The site on this Bacteroidota alpha/beta hydrolase poses a mixed chemical problem: a binder must cover greasy helical side chains, accommodate an acid among them, and satisfy the backbone of a neighbouring strand.

Target sequence: EQMIALAKMPFDFGDANISKITAPVLIISGDNDGLDKIELIKTYQLLGGAVAADLGAMPKSQLAIVPAQGHVTLMMQTATILNYLDSFLK

Starting nanobody: QVQLVESGGGLVQPGGSLRLSCAASGIGDNPYFMGWYRQAPGKQRELVARSLSDGSTEYADSVKGRFTISRDNDKSTVYLQMNSLKPEDTAVYYCNILTFDDDGFLLKVSWGQGTQVTVSS

Computed backbone of the complex, before any changes:
């Protein structure tokens, strides 16, 4: 019931299909991992994210774009990944 | 389909020991991690111990030196040996496994149903 996208491949499920996902999703991407970041942000919005949460409820889905990381180097950042996972899995 | 079968919980006196087991099926070759979380009434779920695919382990500070996680990759089973148990360890303990999906680009989270551990004099 929870999904974690370690962004290795593009999310091209179509906007309507993504909008139907009600399970919390954690997305972790390197800023230079080869994924289109505009499309990544659009995906996060369809999951209910990218809202101003200070005056409302925090969305269930989460996004981390990790600076100065490609795909391979991101997988080596164990402590960073685990910090995000621990918060998400609470 | 991933299936998790937990066992080993129960009632034990302070200072006692329990060994939890979580047998997984349908998880493929190399899960990202296997581990244990716990949740006491009125509290958030917290990490207890995990074993990552690179062989490293991690423990909550509150259990270091008392609990030991181990895994048998051939049987797809993770264990939690809990020694020197305290009343504060009373909680529902959940097995947690992160695996790649069929397409290999998402990690799916699988939780066991939980097993109660009660430490009471």

Every structure and binding verdict here comes from computation rather than experiment. Numbering is sequential along each chain, not by an antibody scheme, and residues belong to the nanobody unless marked as the target's. Each step mutates the baseline, the best design so far.

## Step 1

Problem: What does leucine in place of Arg50 do to affinity?

Solution: It lowers predicted affinity. Arg50, in CDR2, rests against target Leu82 and forms a salt bridge with target Asp86. Leucine cannot pair with an acid, which may be why the variant has no reliable pose.

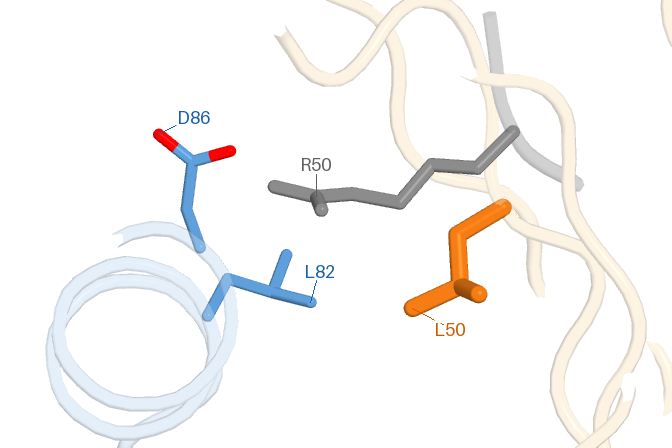
Leucine (orange) in place of Arg50 (gray), beside target Leu82 and Asp86 (blue). Only one of the repeated predictions is pictured each time, with dashes for its possible hydrogen bonds; the text goes by what most predictions agree on, which may be fewer bonds.

## Step 2

Problem: Would asparagine in place of Lys108 be worth keeping?

Solution: No, modelled binding declines. The variant cannot be placed confidently, yet Lys108, in CDR3, only grazes target Gln2, so the contacts leave the loss unexplained.

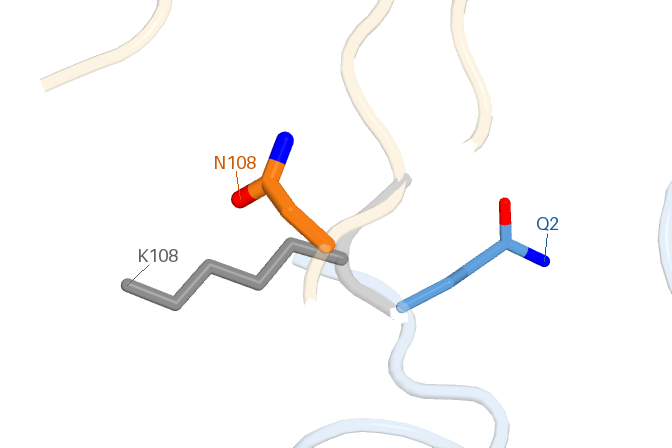
Asparagine in place of Lys108, overlaid on the baseline pose near target Gln2.

## Step 3

Problem: How would you characterise tyrosines in place of Arg50 and Leu52, with isoleucine in place of Leu98?

Solution: Unfavourable: predicted binding suffers. Leu52 in CDR2 meets target Leu82, while Leu98 in CDR3 spans target Ile4 and Leu85. The new pose is uncertain; either reshaping these contacts or losing the salt bridge could be responsible.

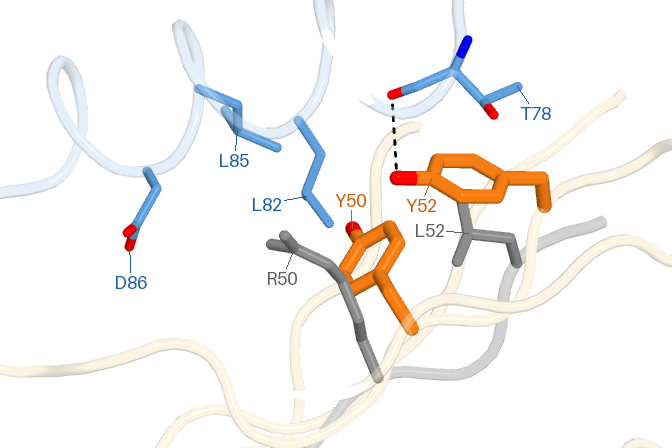
Tyrosines in place of Arg50 and Leu52, near target Thr78, Leu82, Leu85 and Asp86.

## Step 4

Problem: Is binding better with isoleucine in place of Phe33, lysine in place of Arg50 and valine in place of Leu98?

Solution: No, it is predicted to be worse, with no settled pose. Phe33, in CDR1, only brushes target Leu85 and Leu89. Lysine keeps the charge but lacks arginine's forked hydrogen-bonding group, and valine shortens a hydrophobic contact. Their effects cannot be separated.

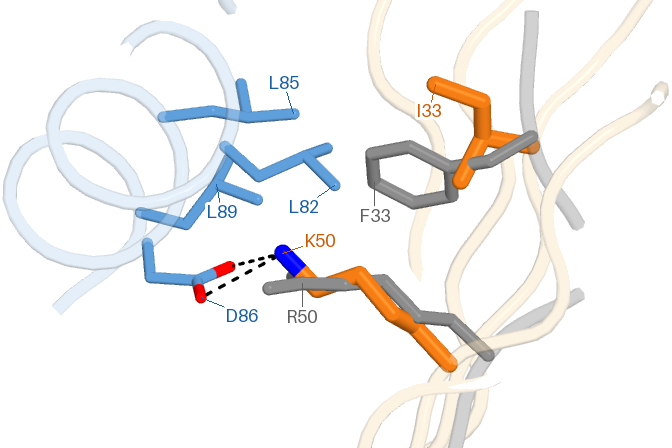
Lysine in place of Arg50 and isoleucine in place of Phe33, near target Leu82, Leu85, Asp86 and Leu89.

## Step 5

Problem: What does glutamine in place of Arg50 do to affinity?

Solution: It lowers computed affinity and leaves the pose doubtful. Glutamine can hydrogen-bond but is uncharged, suggesting that polarity alone cannot replace the salt bridge to target Asp86.

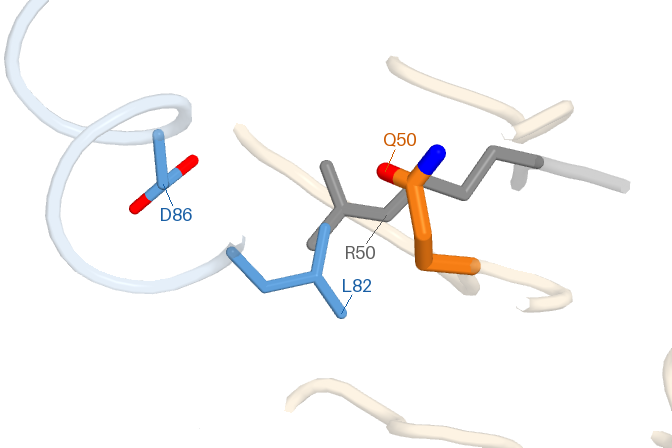
Glutamine in place of Arg50, beside target Leu82 and Asp86.

## Step 6

Problem: Would threonine in place of Phe33, lysine in place of Leu52 and phenylalanine in place of Val109 be worth adopting?

Solution: No, predicted binding declines, and the starting design remains the baseline. Val109, in CDR3, pairs its backbone with target Gln2 and nestles against target Ile4 and Leu89. No dependable pose emerges; crowding there, or added polarity near the target's leucines, could be the cause.

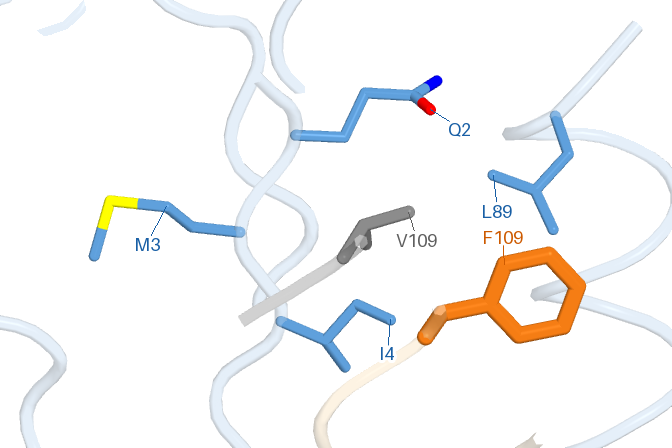
Phenylalanine in place of Val109, near target Gln2, Ile4 and Leu89.

## Step 7

Problem: How would you characterise tyrosine in place of Leu106?

Solution: Favourable: modelled binding improves, making this the baseline. Leucine at this CDR3 position contacts target Ala5. Tyrosine also reaches target Met3, Lys8 and Pro10 and hydrogen-bonds to the backbone of target Met9, so its ring and hydroxyl both plausibly help.

Elsewhere, framework Tyr37 and Arg45 gain hydrogen bonds to target Asp86 and the target Leu89 backbone, respectively. Tyr32 reaches target Leu85, and Glu58 no longer sits near the like charge of target Asp86.

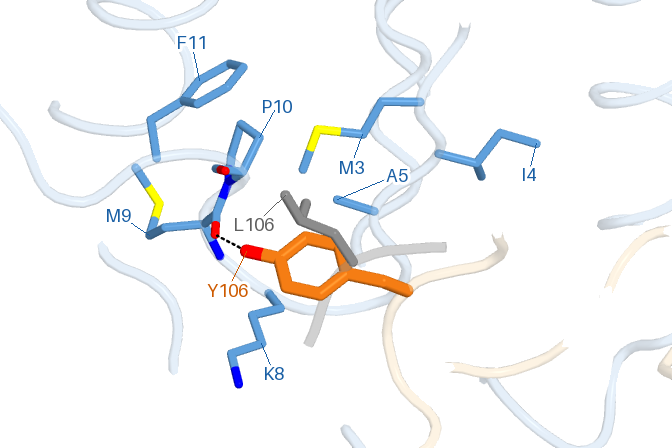
Tyrosine in place of Leu106, among target Met3, Ala5, Lys8, Met9 and Pro10.

## Step 8

Problem: Is binding better with phenylalanine in place of Arg50, glutamine in place of Leu107 and isoleucine in place of Val109?

Solution: No, it is predicted to be far worse, and placement becomes unreliable. Leu107, in CDR3, pairs backbones with target Ile4 and leans on target Ile4 and Leu6. Losing Arg50's salt bridge is a likely contributor, though no mutation is isolated.

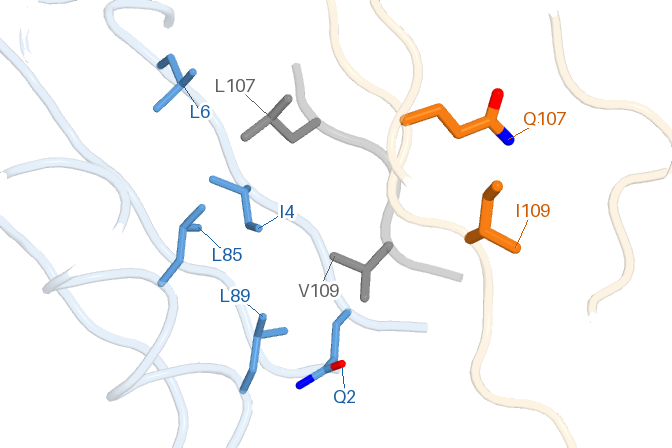
Glutamine in place of Leu107 and isoleucine in place of Val109, overlaid on the baseline pose near target Ile4, Leu6 and Leu89.

## Step 9

Problem: What does arginine in place of Lys108 do to affinity?

Solution: Nothing meaningful; predicted affinity holds steady, and lysine stays. Neither residue makes a lasting target contact. Given the asparagine result, positive charge may matter indirectly.

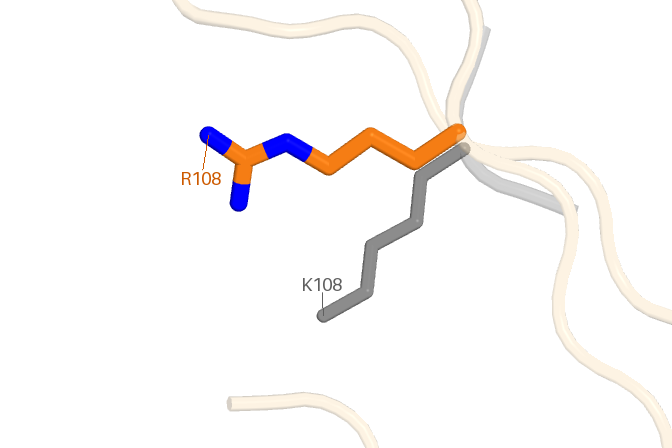
Arginine in place of Lys108, with no target residue close enough to draw.

## Step 10

Problem: Would tyrosine in place of Leu98 be worth keeping?

Solution: No, computed binding declines sharply. Leu98 lies against target Leu85, where a larger, hydroxyl-tipped ring may not fit, although the variant yields no trustworthy pose to check.

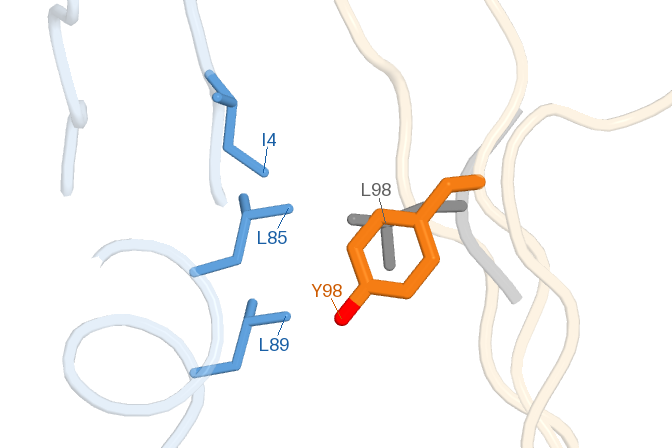
Tyrosine in place of Leu98, near target Ile4, Leu85 and Leu89.

## Step 11

Problem: How would you characterise histidine in place of Leu98?

Solution: Strongly unfavourable: predicted binding suffers badly, and the pose is unresolved. Histidine is smaller than tyrosine but also flat and polar, suggesting that the surface around target Leu85 prefers an aliphatic partner.

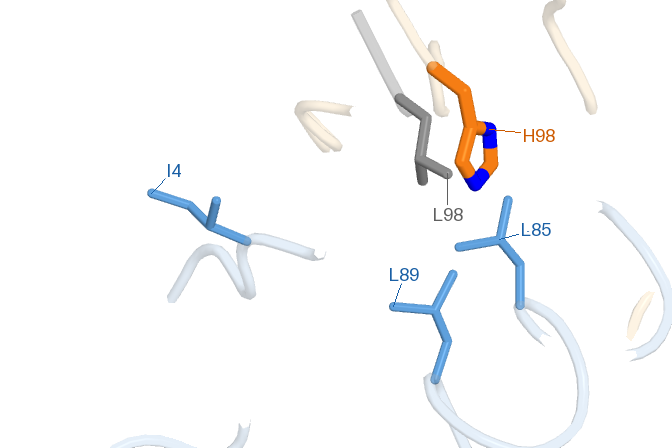
Histidine in place of Leu98, near target Ile4, Leu85 and Leu89.

## Step 12

Problem: Is binding better with tyrosine in place of Phe100 and glutamates in place of Tyr106 and Val109?

Solution: No, modelled binding is far worse, without a convincing pose. Phe100, in CDR3, merely skims target Leu6 and Met75. The glutamates remove Tyr106's ring and put charge where Val109 meets target Ile4 and Leu89; either could be costly.

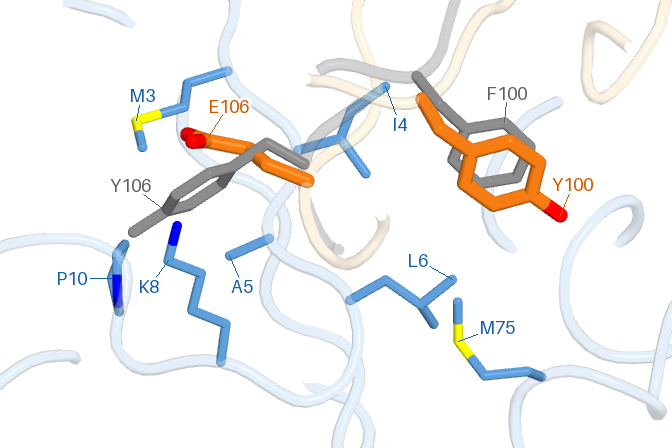
Glutamate in place of Tyr106 and tyrosine in place of Phe100, near target Ala5, Leu6, Lys8 and Met75.

## Step 13

Problem: What does methionine in place of Leu52 do to affinity?

Solution: Very little; computed affinity holds, and leucine stays. Contact with target Leu82 loosens and Arg45 slips off target Lys90, suggesting some tolerance at both spots.

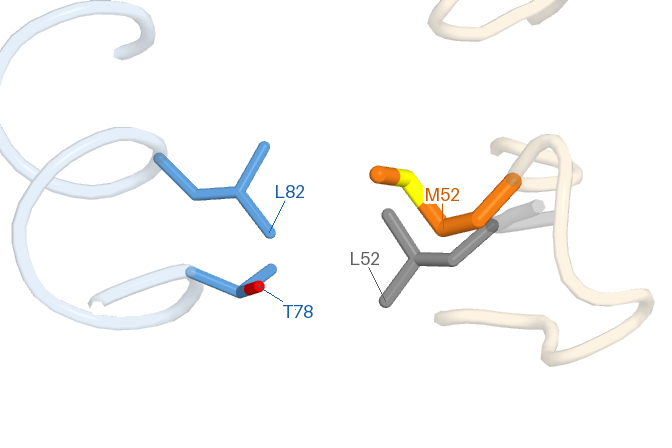
Methionine in place of Leu52, beside target Thr78 and Leu82.

## Step 14

Problem: Would isoleucine in place of Tyr32, methionine in place of Arg50 and arginine in place of Leu107 be worth adopting?

Solution: No, predicted binding falls steeply, with no clear pose. Tyr32, in CDR1, covers target Ile81 and Leu85. Removing its ring, losing the salt bridge and introducing charge beside target Ile4 and Leu6 could each contribute.

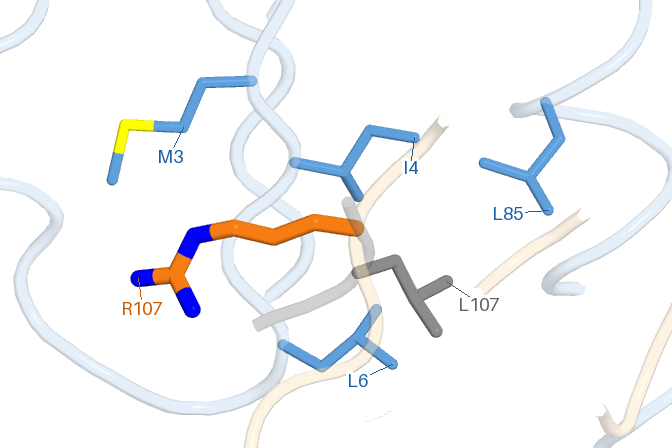
Arginine in place of Leu107, overlaid on the baseline pose near target Ile4, Leu6 and Leu85.

## Step 15

Problem: How would you characterise glycine in place of Leu107?

Solution: Favourable: computed binding improves, and glycine joins the baseline. Side-chain contacts with target Ile4 and Leu6 vanish, but the backbone hydrogen bond to target Ile4 survives. Phe100 now settles against target Leu6, and Val109 regains its backbone bond to target Gln2.

Extra room or flexibility may let CDR3 align better with the strand. This apparently outweighs losing Asp103's salt bridge to target Lys8, Tyr32's contact with target Leu85 and Tyr106's with target Met3.

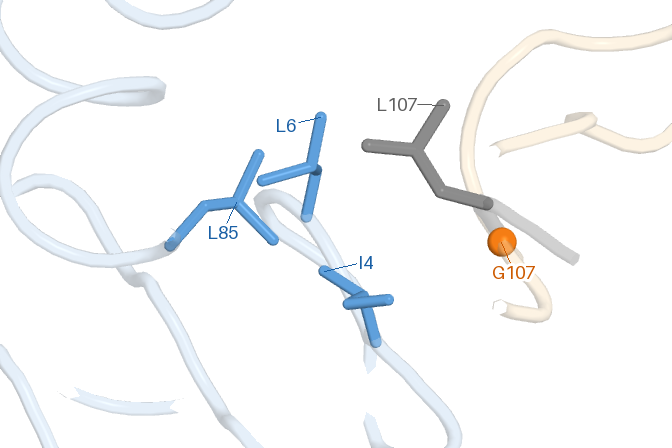
Glycine in place of Leu107, near target Ile4, Leu6 and Leu85.

## Step 16

Problem: Is binding better with phenylalanine in place of Gly104?

Solution: No, it is predicted to be worse, so glycine stays. The ring presses against target Leu6 and Met75, which glycine hardly reaches. Added contact does not explain the decline; perhaps CDR3 needs glycine's backbone freedom here.

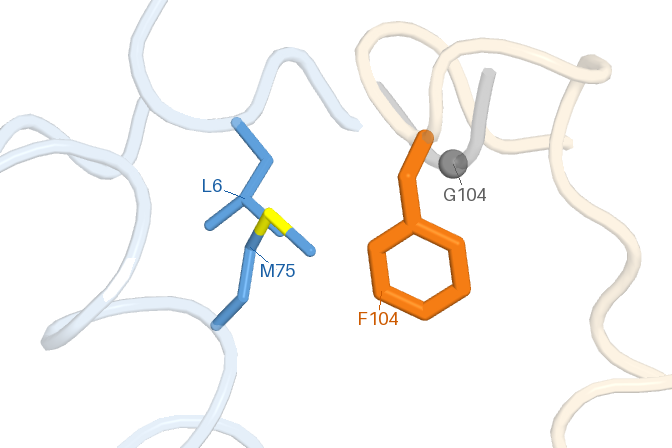
Phenylalanine in place of Gly104, beside target Leu6 and Met75.

## Step 17

Problem: What do methionine in place of Phe100, leucine in place of Tyr106 and isoleucine in place of Val109 do to affinity?

Solution: They raise predicted affinity and are kept. Ile109 retains the backbone bond and the contact with target Leu89, adding packing against target Gln2 and Ile4. Met100 holds target Leu6 but releases target Ile4. Leu106 keeps target Ala5 and Lys8 while giving up target Met9 and Pro10. Better hydrophobic fit is plausible, but credit belongs to the combination.

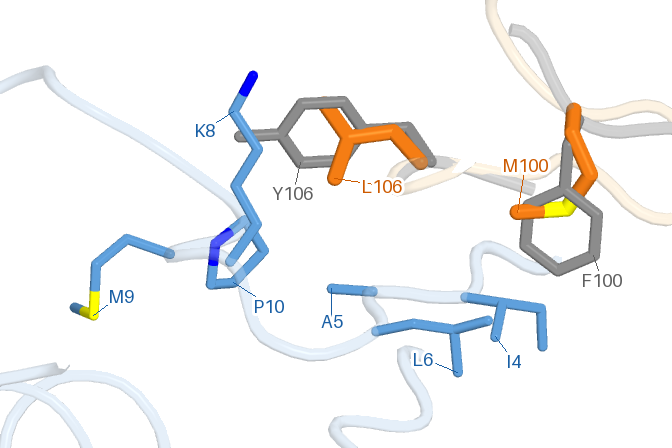
Leucine in place of Tyr106 and methionine in place of Phe100, near target Ile4, Ala5, Leu6 and Lys8.

## What this target wants

The best design comes from step 17. It carries methionine in place of Phe100, glycine in place of Leu107 and isoleucine in place of Val109, with position 106 back to leucine. Its predicted binding is far better than the starting design's, and confidence in its interface is moderate.

Final sequence: QVQLVESGGGLVQPGGSLRLSCAASGIGDNPYFMGWYRQAPGKQRELVARSLSDGSTEYADSVKGRFTISRDNDKSTVYLQMNSLKPEDTAVYYCNILTMDDDGFLGKISWGQGTQVTVSS

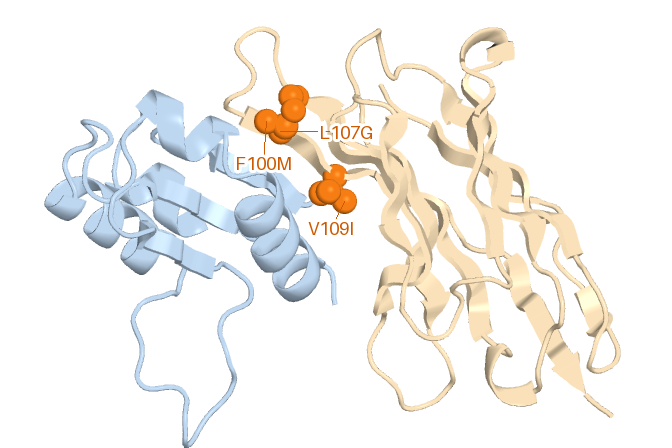
The final complex, with the target pale blue, the nanobody pale orange and side chains that differ from the start as orange spheres.

The predictions favour a CDR3 that pairs with the target strand, joining the backbones of Phe105, Gly107 and Ile109 to target Leu6, Ile4 and Gln2, respectively. Hydrophobic side chains suit positions 100, 106 and 109, while glycine suits 104 and 107.

On the helix, they favour Arg50 and Tyr37 as partners for target Asp86, nonpolar residues at 33 and 52 over target Leu82, and the Tyr37 and Trp111 rings against target Leu89. They disfavour uncharged replacements for Arg50, polar rings in place of Leu98, phenylalanine at 104 and asparagine at 108.